Q: The target is ribonuclease VapC from Terriglobia: MNTAGSVLLDTNVVVAYFRGDKDLHPHFVGATPLNLPWVVLGELYYGAQRAQRRQEQLAYIHDLLTYAEVLFPNHETTTTYGQVKSELAQLGKPIPDNDLWIAAMARQYDLPLATRDAHFAHVPRVTTLAW

The starting minibinder is: MVEVELELEEDGTVEIEIEVEDENGNEQEFEMEIPADKLGEPNLISQLRKQAGMEVDFETEKQINKKLRPKAEQVLLAAEARRQ

The predicted pose of the binder on its target:
Amino acid sequence: MNTAGSVLLDTNVVVAYFRGDKDLHPHFVGATPLNLPWVVLGELYYGAQRAQRRQEQLAYIHDLLTYAEVLFPNHETTTTYGQVKSELAQLGKPIPDNDLWIAAMARQYDLPLATRDAHFAHVPRVTTLAW
Amino acid sequence: MVEVELELEEDGTVEIEIEVEDENGNEQEFEMEIPADKLGEPNLISQLRKQAGMEVDFETEKQINKKLRPKAEQVLLAAEARRQ
Repeated sequence: MNTAGSVLLDTNVVVAYFRGDKDLHPHFVGATPLNLPWVVLGELYYGAQRAQRRQEQLAYIHDLLTYAEVLFPNHETTTTYGQVKSELAQLGKPIPDNDLWIAAMARQYDLPLATRDAHFAHVPRVTTLAW
Repeated sequence: MVEVELELEEDGTVEIEIEVEDENGNEQEFEMEIPADKLGEPNLISQLRKQAGMEVDFETEKQINKKLRPKAEQVLLAAEARRQ
């Protein structure tokens, strides 16, 4: 548990929590401020549209919004995205666009990124937490 | 104004008391019991809303969670310690 600051959430960690992964309970229940990139929220709503129990998934998202803050992009988000994308292209290690936006926000706000996706390890100056 | 109190019982249930006062001074009180292990579930506030008949707006739910989450963490740790 990071008690010194807040955390940025990736989609795969939120989905694991929704599926009942008890290892995530202390991370989501505790006092640590949780931040949700707008692209992650969009992916969660897309997942809900595809779900067998859509209303149940929408309820999970509703509750999440009562304890996580949604981060929307600003001008600096876009310039940071360009920097991250260029750096990864030079390394020959491109990542999907939504992940680029997530990485950009993590760098912009100097927030550790809670993710189960190993490809974020290639992103310079982005700290990841293996939740 | 929101106040939340949690008490872990010997049988592994948690008593939750929520008091809500709106800007006009109208007060609502909600009291419920749930198994302690439900405190970590992603839809906790929705479950509490259904069990207690709690009808509050989204901003009040956020204030409830702001007080509830740190206390829930403490109770979850205490319940785990009792089992060890």

A: All structures and binding outcomes here are predicted from models of the complex, not measured.

Q: What does E61S/R69I do to the binder?

A: Glu61 hydrogen-bonds to target His62 and touches Thr66; Arg69 hydrogen-bonds to the backbone of target Phe28, Gly30 and Tyr67. The predicted effect is strongly negative, with no reliable binding pose. Isoleucine's side chain cannot donate hydrogen bonds, a plausible cause, though Ser61 may contribute. The starting design remains the baseline.

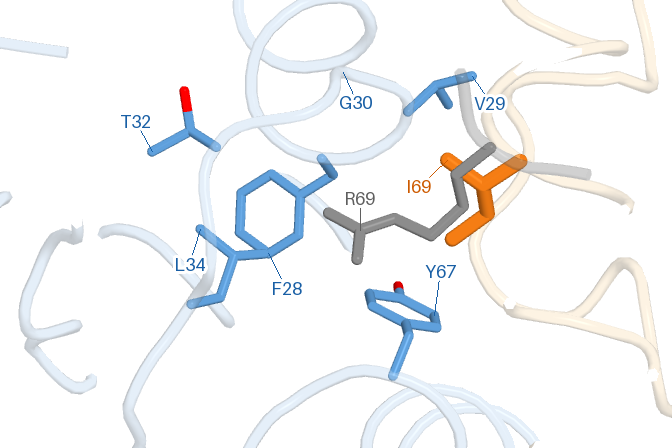
R69I near target Phe28, Gly30 and Tyr67, with the old side chain gray, the new one orange and target residues blue. Throughout, dashed lines are the polar contacts of just the one model drawn; the text counts only contacts that most of the models share.

Q: And E41R/S46K/F58L/E61K?

A: Glu41 grazes target Tyr17 and His25, Ser46 hydrogen-bonds to Asp63, Phe58 rests against His62, Leu65 and Thr66, and Glu61 bonds to His62. This mutant has a large negative predicted effect and no dependable placement. Losing Ser46's hydroxyl and Phe58's ring may both matter.

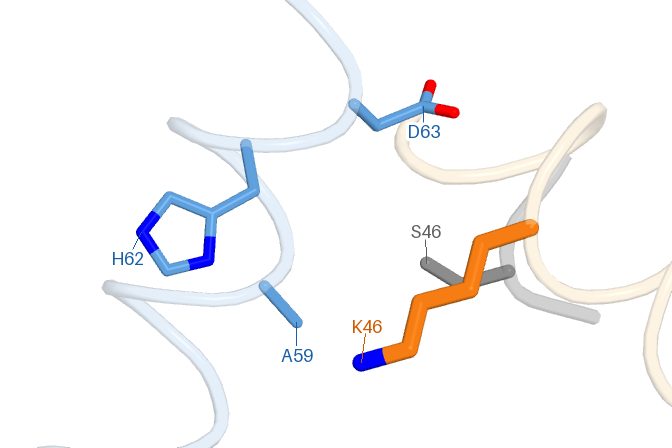
S46K beside target Ala59, His62 and Asp63.

Q: What about N65W/P70M, in the binder's third helix?

A: Asn65 hydrogen-bonds to target Thr66 and touches Tyr67; Pro70 meets Ala31. The predicted effect is negative. Met70 keeps Ala31, but Trp65 touches only Thr66, and binder Phe58 and Glu61 lose their hold on target His62. The bulky indole may displace the helix.

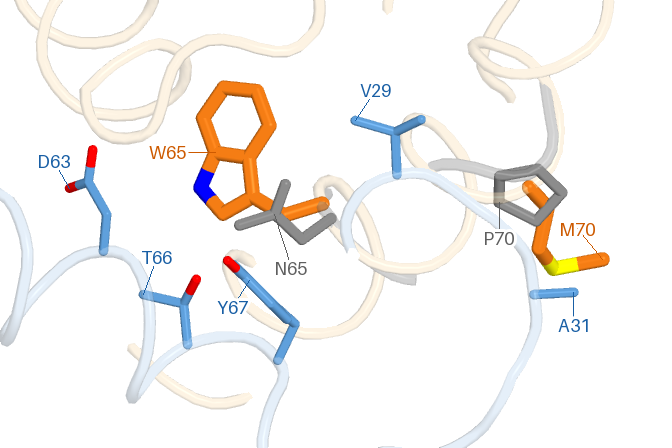
N65W/P70M near target Ala31, Thr66 and Tyr67.

Q: How does N43D/R69N fare?

A: Loop residue Asn43 lies against target Tyr60, while Arg69 bonds to the target's backbone. The prediction is sharply negative, without a credible pose. Asparagine can donate hydrogen bonds but may be too short to replace arginine.

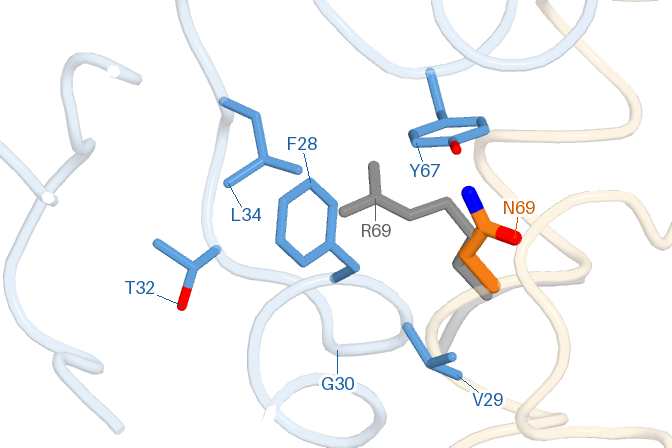
R69N overlaid on the baseline pose, near target Phe28, Gly30 and Tyr67.

Q: And K62E/R69Q?

A: Besides Arg69, this replaces Lys62, which touches target Thr66 and forms a salt bridge with target Glu69. The predicted effect is strongly negative, and the binder's position becomes uncertain. Glu62 could repel that glutamate, while glutamine lacks arginine's reach and charge.

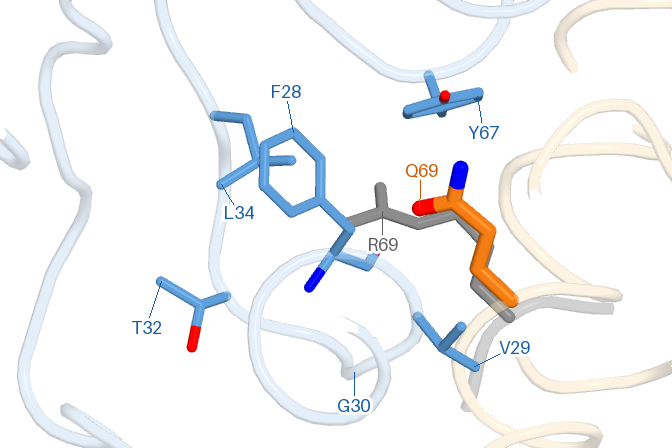
R69Q overlaid on the baseline pose, near target Phe28, Gly30 and Tyr67.

Q: What happens with P42L/N43V/I45N/P70L?

A: Pro42 nestles against target Tyr17, Phe18 and Tyr60; Asn43 touches Tyr60, Ile45 meets Asp63, and Pro70 meets Ala31. The predicted effect is neutral, so the baseline stays. Leu42 has no stable partner, Asn45 only skims Asp63, and Leu70 retains Ala31. Fresh contacts may offset the losses: Val43 reaches target Val29, Leu44 finds Tyr67, and Arg69 finds Leu34.

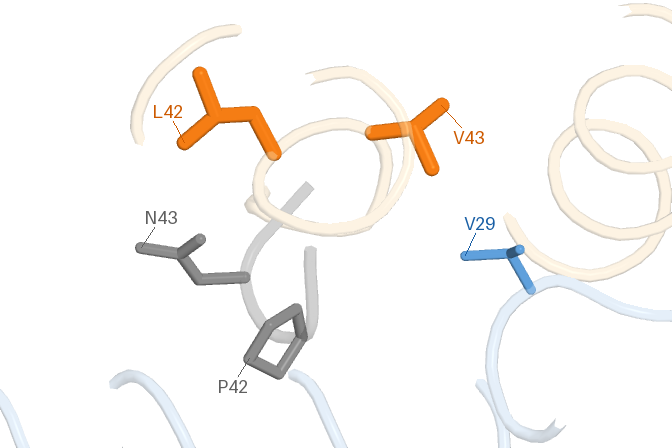
P42L/N43V near target Val29, with the old binder overlaid on the new pose.

Q: What about D37S/L76A?

A: Asp37 brushes target His25, and Leu76 leans on Val29. Here the predicted effect is negative. Neither replacement keeps a consistent contact, and binder Gly40 and Arg69 lose hydrogen bonds to target Tyr17 and Gly30, respectively. Trimming leucine may remove hydrophobic support at the edge of the interface.

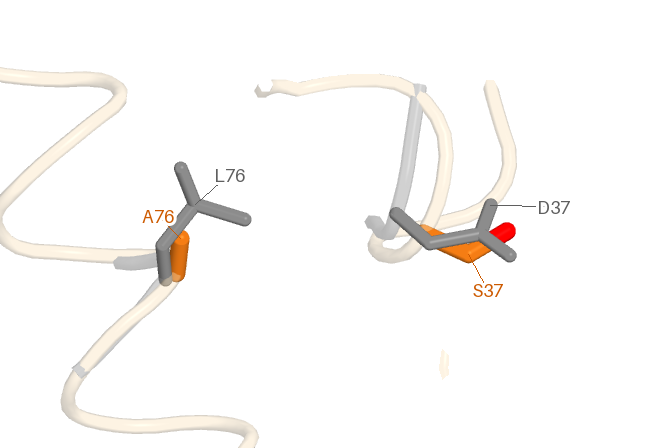
D37S/L76A, with the old binder overlaid on the new pose and no target residue close enough to draw.

Q: And L39A/G40L/E41R/R69N?

A: Leu39 skims target Val29, Gly40's backbone bonds to Tyr17 and His25, Glu41 grazes both, and Arg69 holds the target's backbone. A large negative effect is predicted, with no trustworthy pose. Losing arginine is again suspect, though leucine might also crowd the glycine's site.

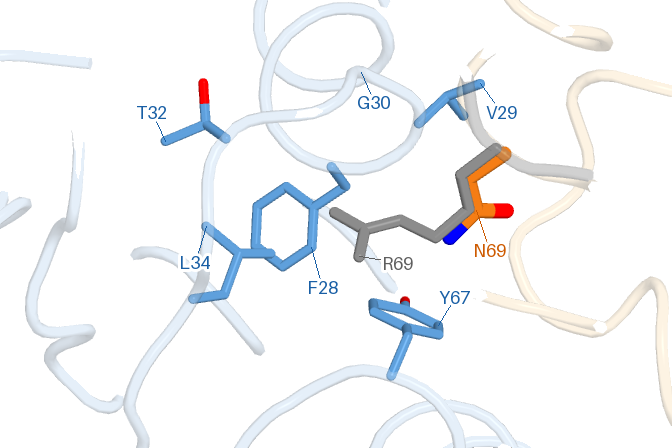
R69N near target Phe28, Gly30 and Tyr67.

Q: How about I45Y/F58Y/E61F/K62M?

A: The original residues line the target helix carrying His62, Asp63, Leu65 and Thr66, with Lys62 also pairing with target Glu69. The predicted effect is heavily negative, and no convincing complex emerges. Added bulk and lost polar partners are both possible causes.

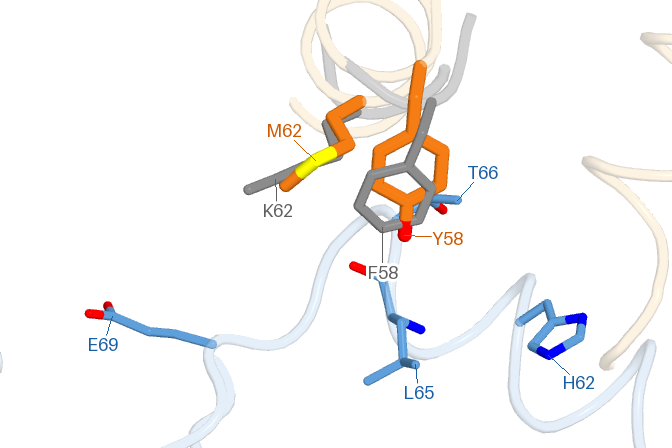
F58Y/K62M near target His62, Leu65, Thr66 and Glu69.

Q: What does G40D/N43D/I45T/E61R do?

A: Gly40 bonds to target Tyr17 and His25, Asn43 touches Tyr60, Ile45 meets Asp63, and Glu61 bonds to His62. The prediction is strongly negative, leaving the pose unresolved. Aspartate may not fit where glycine sits, and arginine may suit target His62 poorly, but neither is tested alone.

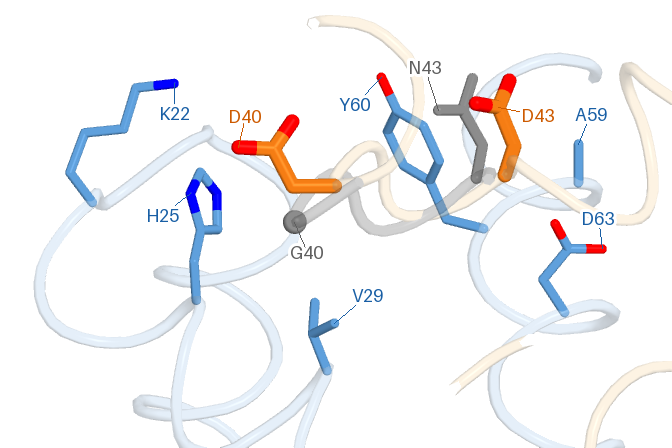
G40D/N43D near target His25, Tyr60 and Asp63.

Q: And R69E/L76Q?

A: These replace the backbone-binding Arg69 and Leu76, which touches target Val29. The predicted effect is very negative, with no settled pose. Glutamate would offer acceptors where backbone carbonyls need donors, and glutamine is a less natural partner for valine.

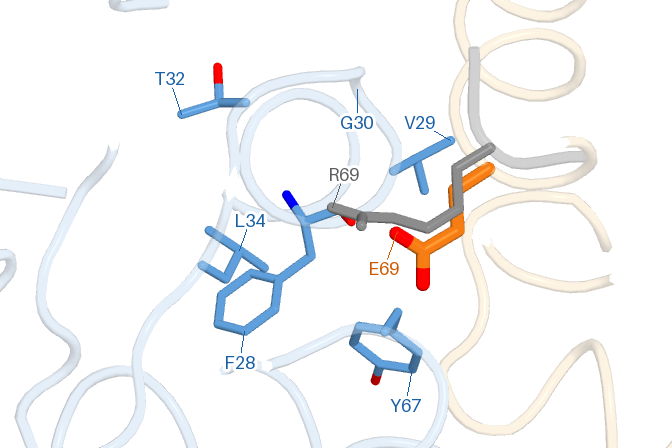
R69E overlaid on the baseline pose, near target Phe28, Gly30 and Tyr67.

Q: What about I45L/N65M?

A: Ile45 touches target Asp63; Asn65 bonds to Thr66 and touches Tyr67. The predicted effect is positive, and this mutant becomes the baseline. Leu45 adds a backbone hydrogen bond to Asp63 and reaches Thr66, while Met65 lies against Thr66 and Tyr67. These flexible nonpolar side chains probably fit the surface better than bulky rings, outweighing the lost Asn65 bond and lost packing by binder Glu61 and Pro70.

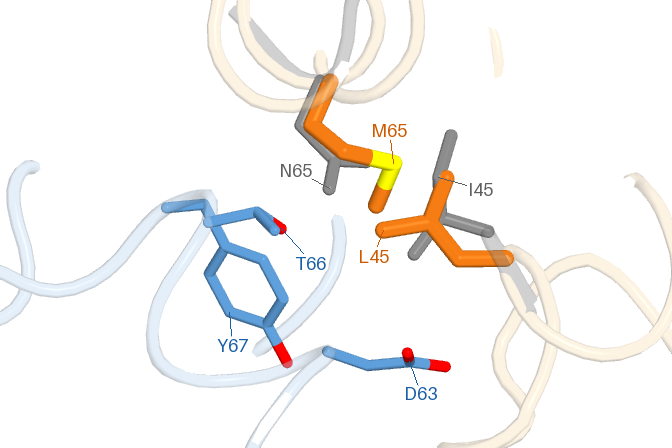
I45L/N65M against target Asp63, Thr66 and Tyr67.

Q: How does N43D/L44A compare with that?

A: Asn43 touches target Tyr60, and Leu44 just brushes Asp63. The predicted effect is neutral, so neither is kept. Both contacts persist, although binder Arg69 and Glu73 slip off target Val29. Asp43 seems tolerable, suggesting that its companion substitutions drove the earlier losses.

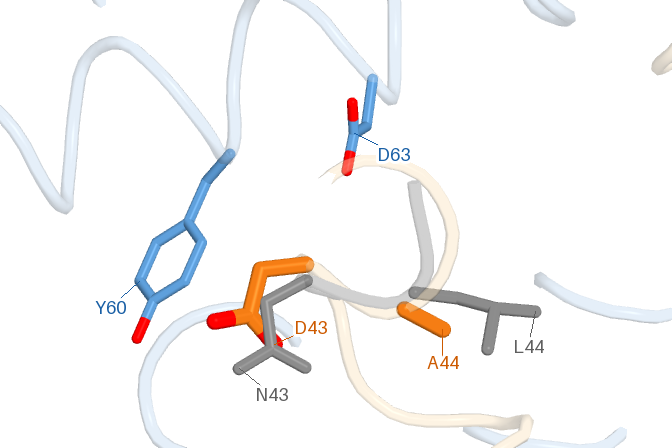
N43D/L44A beside target Tyr60 and Asp63.

Q: And Q28S/E73L?

A: Binder Gln28, in a strand, has no lasting target contact; Glu73 sits against target Val29 and Gly30. The prediction is positive, and both substitutions join the baseline. Leu73 keeps those neighbors and adds Pro26, while Ser28 stays out of contact. Leucine likely suits this nonpolar patch better than a carboxylate, though it is not tested alone.

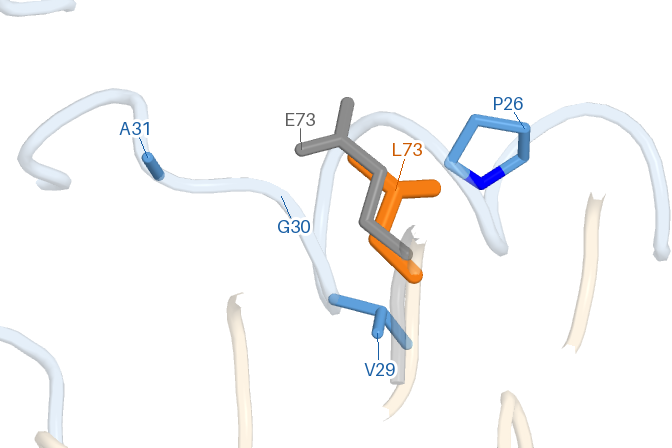
E73L against target Pro26, Val29 and Gly30.

Q: What happens with E41Y/S46T/Q47N/R49K?

A: In this baseline, Glu41's backbone bonds to target Tyr17, Ser46 bonds to Asp63, Gln47 has no regular partner, and Arg49 forms a salt bridge with Asp63. The predicted effect is positive, so all four are carried forward. Tyr41 keeps the backbone bond and adds contact with target His25; Thr46 preserves the Asp63 bonds; Asn47 remains unengaged. Lys49 gives up the salt bridge and only grazes His62, and Leu45 stops packing against Asp63. The new aromatic contact may outweigh those losses.

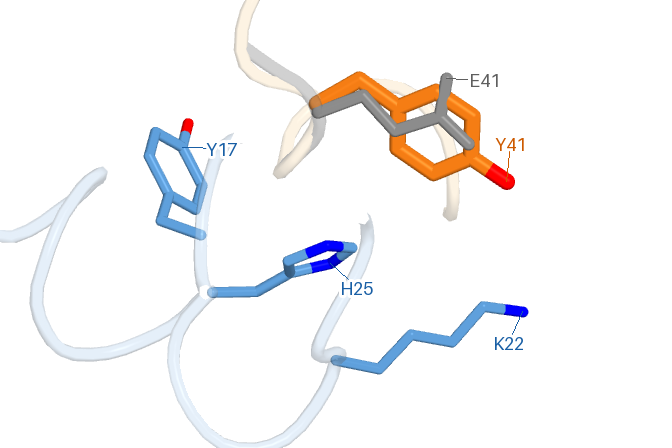
E41Y near target Tyr17, Lys22 and His25.

Q: What about L39I/R69F?

A: Leu39 skims target Val29. Arg69 now bonds to the backbone of target Phe28, Gly30 and Thr32 and touches Val29 and Tyr67. The predicted effect is negative. Ile39 still skims Val29, and Phe69 contacts Phe28, Val29 and Tyr67, but the arginine's hydrogen bonds vanish, as does binder Tyr41's bond to Tyr17. Packing apparently cannot replace them.

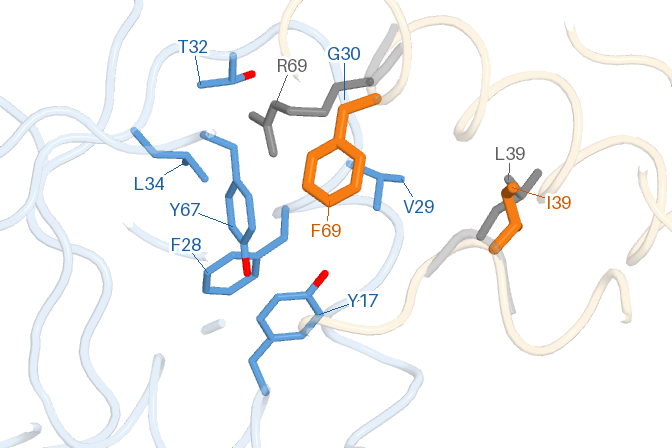
L39I/R69F near target Phe28, Val29, Gly30 and Tyr67.

Q: And D37E/P42A/F58Y/L73F?

A: Asp37 brushes target Lys22 and His25; Pro42 meets Tyr17, Phe18 and Tyr60; Phe58 covers His62, Leu65 and Thr66; Leu73 covers Pro26, Val29 and Gly30. The predicted effect is strongly negative. Ala42 and Phe73 keep the same neighbors, Glu37 still brushes His25, and Tyr58 trades His62 for a hydrogen bond to Leu65's backbone. Binder Tyr41 loses its Tyr17 bond and Arg69 its Gly30 packing. These modest shifts do not explain so large a drop.

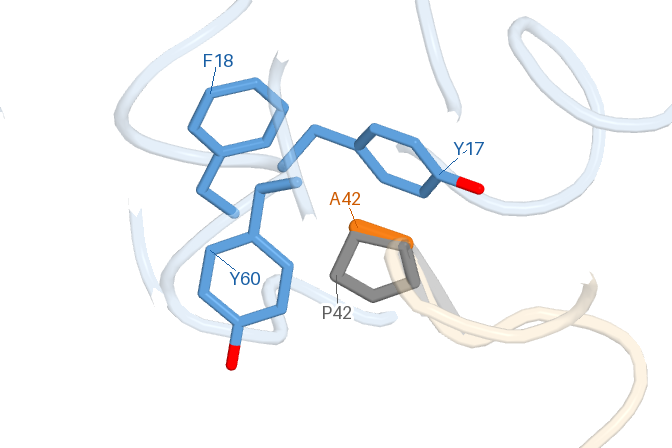
P42A beside target Tyr17, Phe18 and Tyr60.

Q: Which design comes out best?

A: The one carrying Q28S/E41Y/I45L/S46T/Q47N/R49K/N65M/E73L, with a confidently modeled interface and far better predicted binding than the start.

Its sequence is: MVEVELELEEDGTVEIEIEVEDENGNESEFEMEIPADKLGYPNLLTNLKKQAGMEVDFETEKQIMKKLRPKALQVLLAAEARRQ

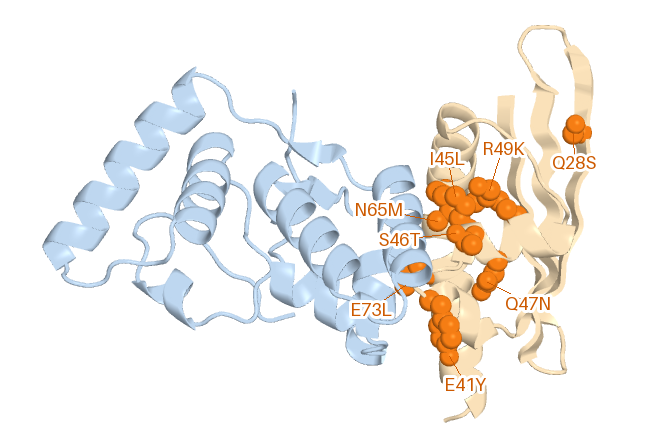
The final complex, with the target pale blue, the binder pale orange and side chains changed from the start as orange spheres.

Q: What does this target want from a binder?

A: The predictions favor arginine at binder position 69, donating hydrogen bonds to the target backbone around Phe28, Gly30 and Thr32. Every mutant replacing it fares worse, though each carries other substitutions. They also favor moderately sized nonpolar side chains: Leu45 and Met65 around target Thr66 and Tyr67, and Leu73 over Pro26, Val29 and Gly30.

Binder Gly40 and Tyr41 offer backbone bonds to target Tyr17, with the Tyr41 ring against His25 and Pro42 among the target's aromatics. A small hydroxyl side chain at binder position 46 serves target Asp63, while binder Phe58 and Glu61 hold His62. Position 43 seems more forgiving.

Substitutions to avoid, judging from combined mutants, include replacing binder Gly40, Phe58 or Glu61, putting large rings at positions 45 or 65, and making position 76 small or polar.